The starting design was a 119-residue nanobody (VHH) directed at a nucleoplasmin-like domain-containing protein from flowering plants (Mesangiospermae), and the target sequence may represent only one domain of that protein. Residues were numbered sequentially along each chain, not by an antibody scheme. All structures and all gains or losses in binding were computed, and none was checked by experiment.

Target: MEFWGIEVKPGETVKCEPGDDKYLHLSQASLGESKKDKGNESVPVYLKFDDKQLVIGTLSADKCPQITYDLVFEKEFELSHSWKKGSVFFVGYKTEIPDEGYPF

Starting design: EVQLVESGGGVVQPGGSLRLSCAASGSISSFNVMAWYRQAPGKQRELVALILNTGTARSADSVKGRFTISRVNAKDTVYLQMNSLRPEDTALYYCYMLVIGRGGPTHYWGQGTLVTVSS

Computed backbone of the complex, before any changes:
């Protein structure tokens, strides 16, 4: 099991890849720090997977500064958000699929 | 708690066939991988075949073309169809399941079912 984490900056779309013979577990998204008051604005978090773009949650500093997930990916996906005041951080883990000769 | 229960082992002549089954008992949960492993006396445990929750199945080179992993629709049951059995296939066969979740990967093992290939 391998830690995975990324920062997604304002206006950025980040491509995330589990890697060959791995699964990626997306575990949490959190609002990052802001030099200005974070405010109460709603921050949709976007996922693009299999040519579909979905909202997988809406963050806000006062009501929902973080969201926990239990999402598992076997192939590439993209993350973005609508926050202009700072970054959203995503964390989780990667794990290998068993293969020939792999010890457990 | 999930428990894996294997069945279908036994004694068979070379060239024969067996079908092993593995059922998950207890609370039903999604799996990410189910697989069969085997361990012959004096040897290391080795992967025989796996099936992903996506339906993708793979067999080890040593059994390719002879062993096929499959699952029953809407059940957490997998089968290993073993054809053209050889004496070197004699082993204890284990069912394995991988679940990827909030607490990390969880590995489940069955107790094994014995397959003996002899004349």
């Amino acid at each position: 099991m391998e830690f995975w984490g990324i920062e997604v900056k304002p206006g950025e779309t980040v491509k995330c890849e589990p890697g060959d013979d791995k699964y990626l577990h997306l575990s949490q998204a959190s609002l990052g720090e802001s030099k200005k008051d974070k405010g109460n604005e709603s921050v949709p978090v976007y996922l693009k997977f299999d040519d579909k773009q979905l909202v997988i949650g809406t963050l806000s500093a006062d009501k929902c500064p973080q969201i926990t997930y239990d999402l598992v990916f076997e192939k590439e996906f993209e993350l973005s958000h609508s926050w202009k005041k700072g970054s959203v951080f995503f964390v989780g883990y990667k794990t290998e699929i068993p293969d020939e000769g792999y010890p457990f | 708690e999930v428990q894996l229960v294997e069945s279908g082992g036994g004694v068979v002549q070379p060239g024969g066939s067996l079908r092993l089954s593995c059922a998950a008992s207890g609370s039903i949960s999604s799996f990410n991988v189910m697989a069969w492993y085997r361990q012959a006396p004096g040897k290391q445990r080795e992967l025989v075949a796996l099936i992903l929750n996506t339906g993708t199945a793979r067999s080890a080179d040593s059994v390719k073309g002879r062993f096929t992993i499959s699952r029953v629709n809407a059940k957490d049951t997998v089968y290993l169809q073993m054809n053209s059995l050889r004496p070197e296939d004699t082993a204890l066969y284990y069912c394995y399941m991988l679940v990827i979740g909030r607490g990390g990967p969880t590995h489940y093992w069955g107790q094994g079912t014995l397959v003996t290939v002899s004349s």

The nanobody's CDR3 lay across the target's strands, with its I100 and P105 against a patch that included target Y23, H25, V72, Y93 and T95. CDR1 and CDR2 reached target Y23, E74 and I97, and binder R58 formed a salt bridge with target D21. The target's C-terminal loop, from I97 to F104, ran along the nanobody's framework and the base of CDR3. Each variant was compared with the incumbent, the best design up to that point, which was initially the starting design.

The substitution G101->M added a side chain to a binder CDR3 glycine whose backbone hydrogen-bonded to target H25 and Y93. It was predicted to be harmful. The methionine kept the bond to Y93 but lost the one to H25, while the backbone of binder R102 gained bonds to target H25 and D70. This exchange suggested a local rearrangement of the loop, but did not clearly explain the loss.

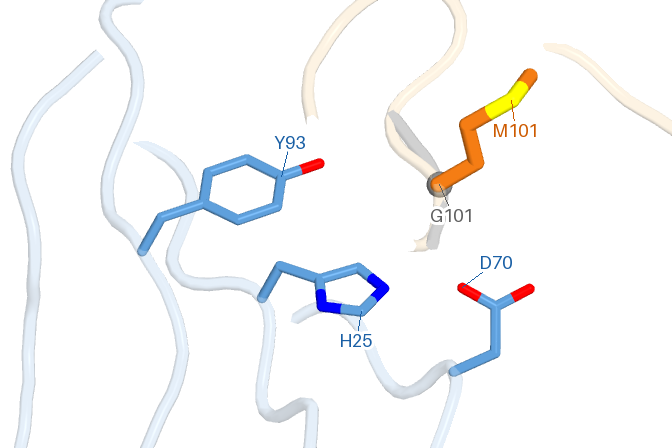
G101->M near target H25, D70 and Y93, with the old side chain in gray, the new one in orange and target residues in blue. Dashes in these pictures mark polar contacts in a single prediction; the text follows the consensus of the predictions, so the two can differ.

L98->R replaced a binder CDR3 leucine that only grazed target E96. The variant was predicted to be very harmful, and no reliable binding mode emerged. Although an acidic neighbor might seem to invite arginine, the leucine may have filled a confined space that could not take a long, charged side chain.

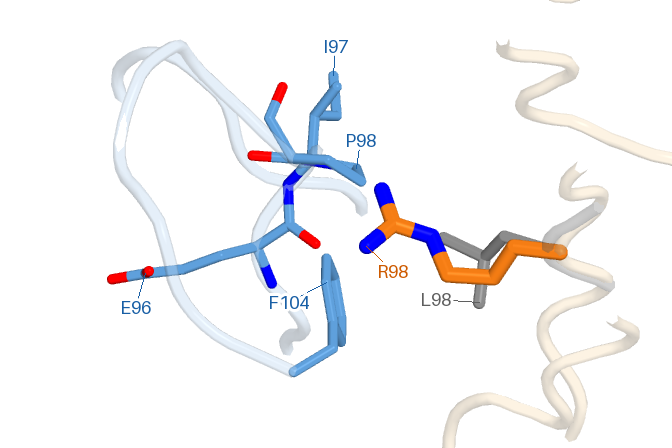
L98->R laid onto the incumbent's pose, with target E96, I97, P98 and F104.

Binder I100, in CDR3, nestled among target Y23, H25, V72, Y93 and T95, and was changed by I100->T. The predicted harm was large, and the nanobody could no longer be placed with confidence. Threonine retains the branching of isoleucine but is smaller and carries a hydroxyl, so it probably covered this largely nonpolar patch poorly.

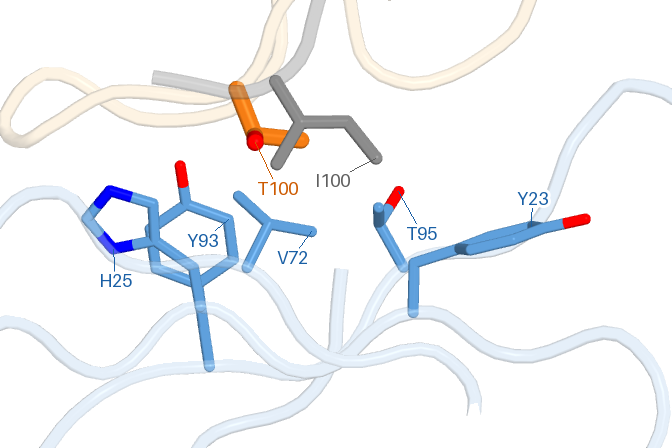
I100->T among target Y23, H25, V72, Y93 and T95.

In the binder's CDR2, L50->F put an aromatic ring where leucine had lightly brushed target I97 and P98. This was predicted to be severely harmful, leaving the complex without a dependable model. The leucine's faint contacts offered little explanation, though a broad, rigid ring may have crowded the target's loop.

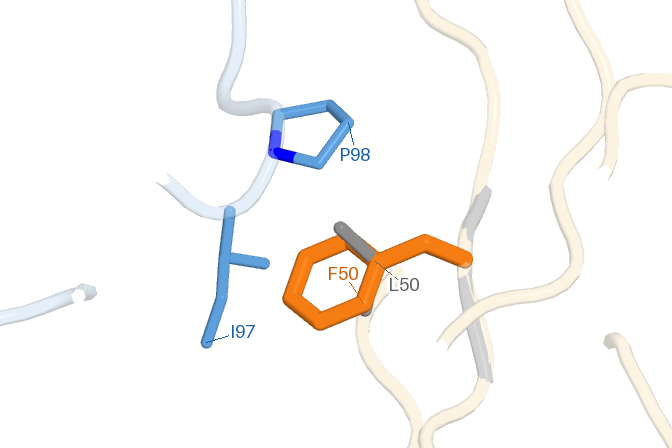
L50->F laid onto the incumbent's pose, with target I97 and P98.

L52->D introduced an acid at a binder CDR2 position that rested against target I97. It proved very harmful in the prediction, with no well-defined placement on the target. Aspartate presumably gave up the hydrophobic contact and brought a negative charge close to target E74.

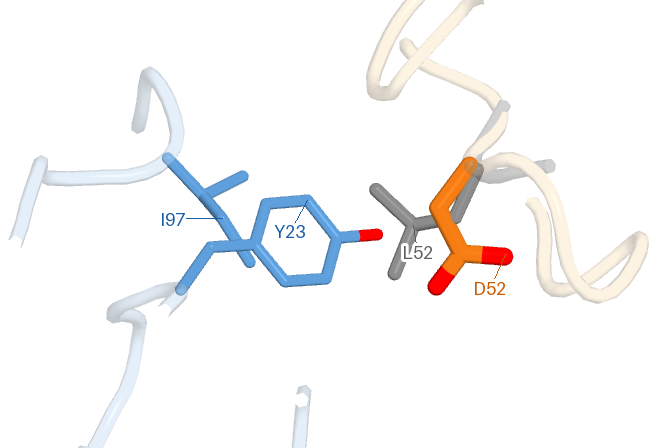
L52->D laid onto the incumbent's pose, with target Y23 and I97.

The ring of binder P105, in CDR3, lay against target M1, Y93 and T95 before the substitution P105->V. A strongly harmful effect was predicted, and the binding mode became uncertain. Valine is nonpolar and similar in size, so the result suggested that proline's particular shape, or its restraint on the backbone, mattered here.

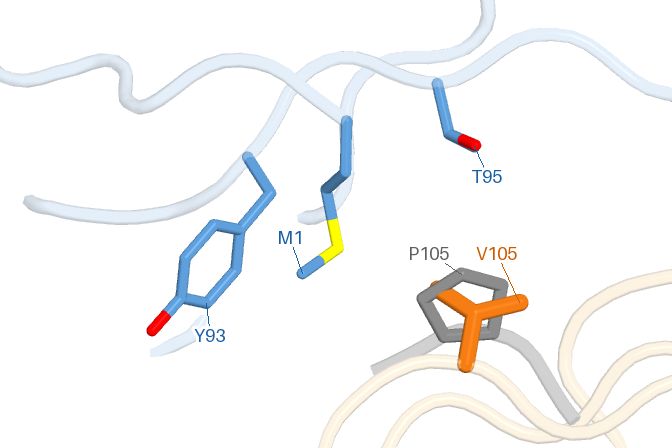
P105->V beside target M1, Y93 and T95.

L98->F exchanged the binder leucine at the edge of target E96 for an aromatic residue. The change was predicted to be harmful, though less so than arginine. The phenylalanine made contact with target T95, yet this brought no net benefit. Both results were consistent with a site that preferred a nonpolar side chain of about leucine's size.

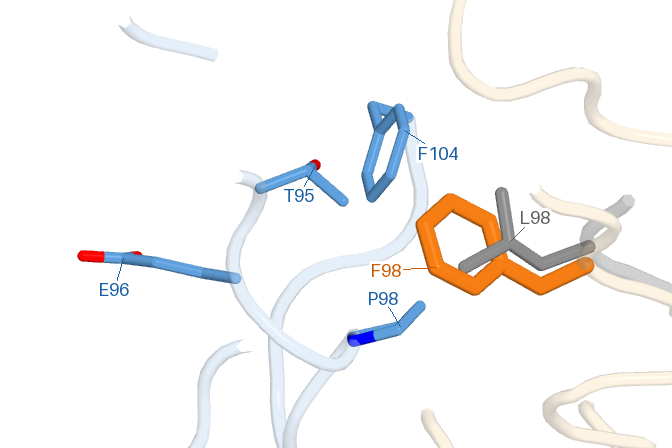
L98->F near target T95, E96, P98 and F104.

R102->D reversed the charge of a binder CDR3 residue that leaned against target D70. The prediction marked it as harmful. The aspartate found no lasting partner, and the nanobody shifted. Binder N32 left target Y23 for D70 and V72, binder Y37 gained a hydrogen bond to the backbone of target P98, and binder L47 lost touch with target D99. Repulsion between the new aspartate and target D70 was a plausible cause.

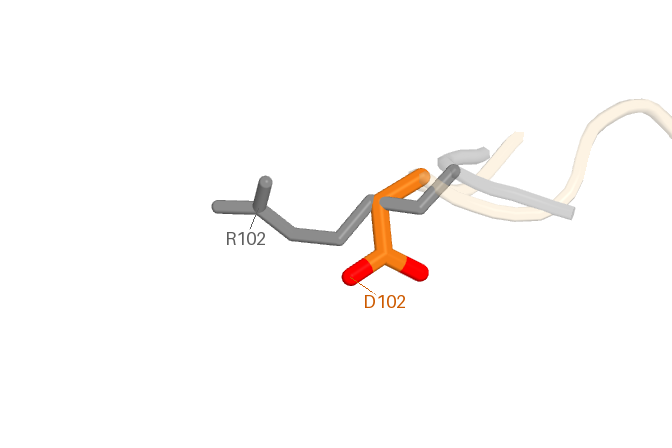
R102->D with the previous binder laid onto the new pose, where no target residue is close enough to be drawn.

With L52->Y, a phenolic ring replaced the binder leucine that touched target I97. This variant was predicted to be harmful. The tyrosine lay against target Y23 and E74 in a shifted pose, in which binder L47 and Y96 met target I97 and binder Y37 bonded to the backbone of target P98. Binder N32 lost its hold on target Y23, and binder L47 parted from target D99. The new contacts apparently failed to offset those losses, perhaps because the hydroxyl had no hydrogen-bonding partner.

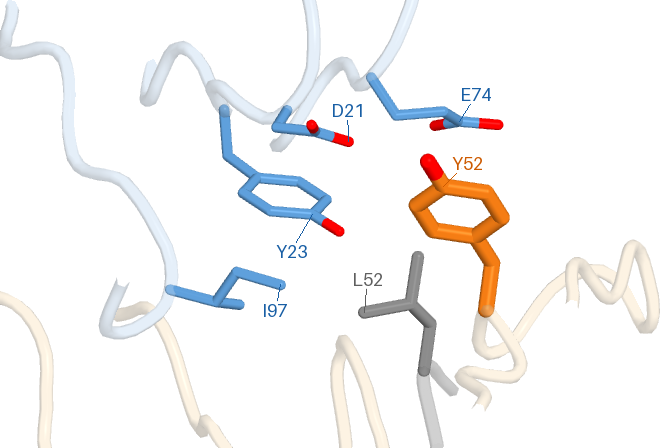
L52->Y near target D21, Y23, E74 and I97.

I100->Y enlarged the binder side chain seated among target Y23, H25, V72, Y93 and T95. It was predicted to be highly harmful and yielded no trustworthy arrangement of the complex. With both a smaller and a larger hydroxyl-bearing residue faring badly, the patch appeared to need the size and purely aliphatic character of isoleucine.

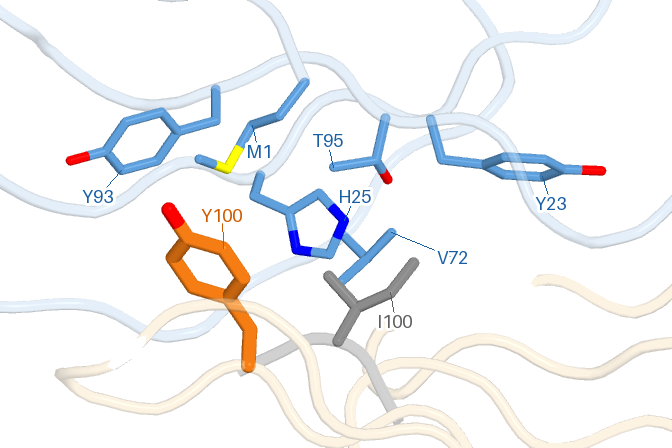
I100->Y with target M1, Y23, H25, V72, Y93 and T95.

P105->S placed a small polar residue where the binder's proline had met target M1, Y93 and T95. Here the predicted effect was very harmful, and the nanobody's position was unresolved. Serine, like valine, lacks the ring that ties the side chain to the backbone, which supported the inference that proline held CDR3 in a suitable shape.

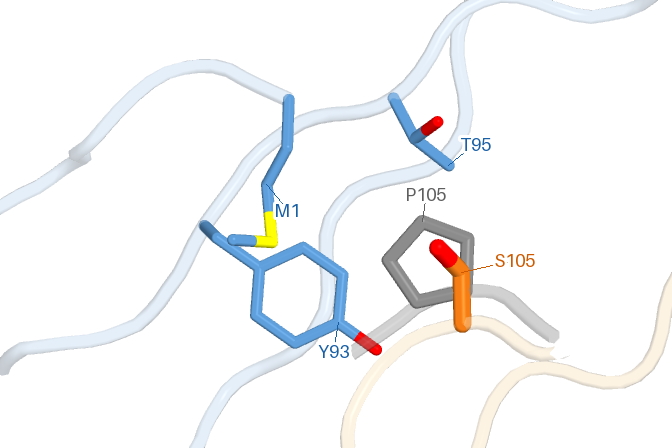
P105->S laid onto the incumbent's pose, with target M1, Y93 and T95.

At the base of the binder's CDR3, Y96->V shortened a side chain that supported target P98 and F104. Considerable harm was predicted. The pose moved, and the valine made no persistent contact with the target. Aromatic rings pair well with proline and phenylalanine, and valine was probably too short to provide that platform for the target's C-terminal loop.

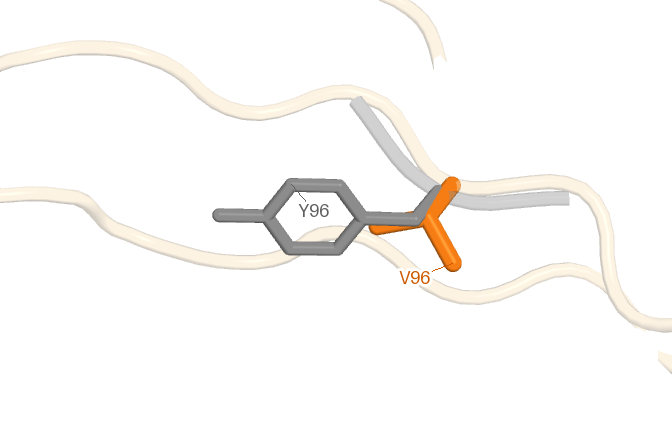
Y96->V with the previous binder laid onto the new pose, where no target residue is close enough to be drawn.

L52->F substituted a plain aromatic ring for the binder leucine next to target I97. It was predicted to be helpful, and the variant became the incumbent. The phenylalanine settled against target Y23, V72 and E74 as the pose shifted. Binder N32 moved from target Y23 to V72, and binder L47 lost target D99. In the binder's framework, Y37 gained a hydrogen bond to the backbone of target P98, and R45 formed a backbone-to-backbone bond with target G101. Tyrosine had produced some of the same changes but had not gained the contact with V72. The likely advantage was therefore a ring that could sit on this nonpolar surface without having to accommodate a hydroxyl.

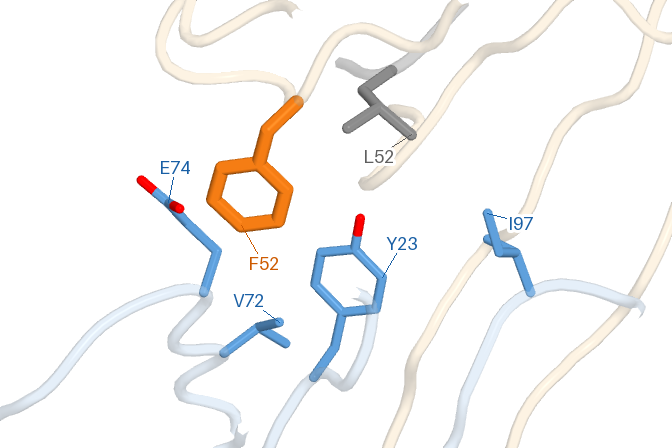
L52->F near target Y23, V72, E74 and I97.

On the incumbent carrying F52, R102->L removed the charge from a binder arginine that now hydrogen-bonded to target T68 as well as touching D70. The substitution was predicted to be harmless but offered no gain, so it was not retained. Leucine kept the contact with D70 and gave up the bond to T68. Together with the aspartate variant, this suggested that a positive charge was dispensable here, whereas a negative one was unwelcome.

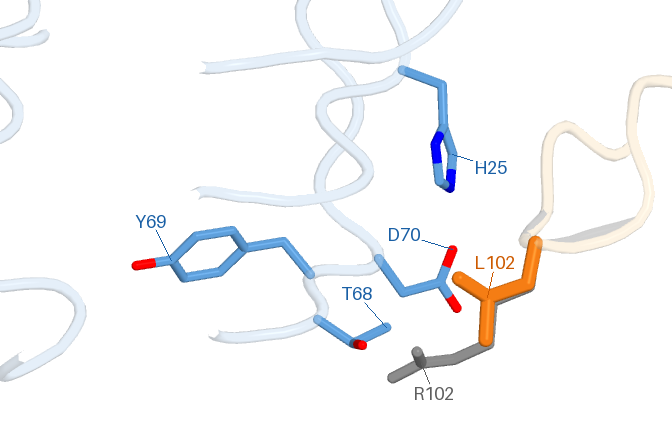
R102->L near target H25, T68, Y69 and D70.

L50->R, also made alongside F52, replaced a binder leucine that in this pose only skimmed target D21, Y23 and I97. The prediction found it helpful, and it was carried into a new incumbent. The arginine formed a salt bridge with target E74 and a hydrogen bond with Y23 while lying against I97, and binder V33 also gained contact with target I97. A flexible chain with a charged tip probably suited this mixed surface, passing the nonpolar residue to reach polar partners. The phenylalanine tried here earlier could not have made those polar bonds, although it had been tested before F52 shifted the pose.

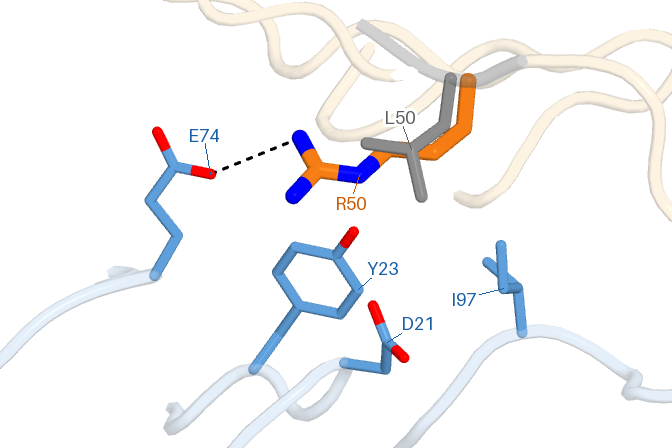
L50->R near target D21, Y23, E74 and I97.

In the incumbent with R50 and F52, the backbone of binder G101 hydrogen-bonded to target Y93, and the position was changed by G101->R. The predicted effect was harmless, with no clear improvement, and glycine was kept. The bond to Y93 persisted, while binder R102 traded its close packing with target D70 for backbone bonds to H25 and D70. The position seemed to act through its backbone. A side chain may have cost less here than in the methionine variant because the glycine's bond to H25 was already absent.

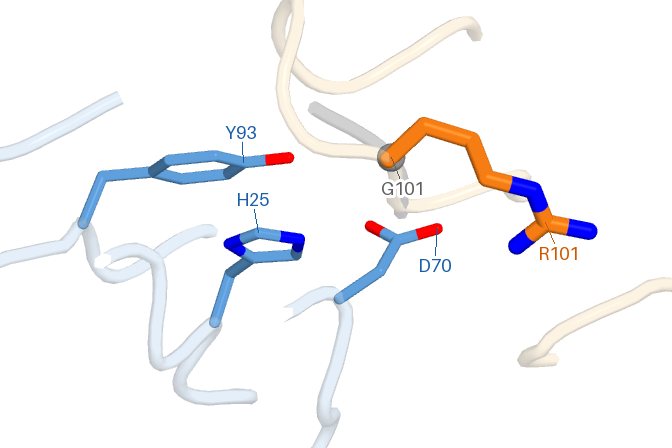
G101->R near target H25, D70 and Y93.

The best design overall was L50->R + L52->F. It was predicted to bind far better than the starting design, and its interface was modelled with confidence.

Final design: EVQLVESGGGVVQPGGSLRLSCAASGSISSFNVMAWYRQAPGKQRELVARIFNTGTARSADSVKGRFTISRVNAKDTVYLQMNSLRPEDTALYYCYMLVIGRGGPTHYWGQGTLVTVSS

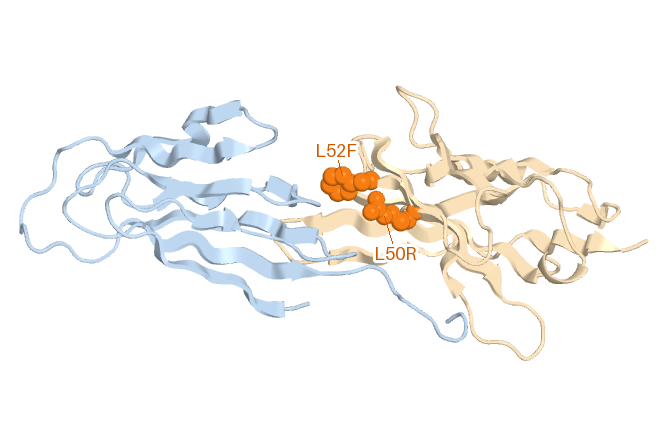
The whole final complex, with the target in pale blue, the binder in pale orange and the side chains that differ from the start as orange spheres.

The predictions favored a binder that anchored CDR3 on the target's strands while cradling its C-terminal loop. The anchor needed a branched aliphatic residue, binder I100, on target Y23, H25, V72, Y93 and T95, and a proline, binder P105, against target M1, Y93 and T95. The cradle called for an aromatic residue at binder position 96 against target I97 and P98, and included framework Y37, R45, L47 and W109, which were not varied. The predicted gains came from CDR2, with phenylalanine at position 52 on target Y23, V72 and E74, and arginine at position 50 pairing with target E74 and Y23. Leucine remained the best residue tried at binder position 98, while 101 and 102 showed some tolerance but no gain. The predictions argued against replacing binder I100 or P105, shrinking Y96, introducing an acid at 52 or 102, adding a hydroxyl to the ring at 52, or placing arginine at 98 or a bulky ring at 50 or 98.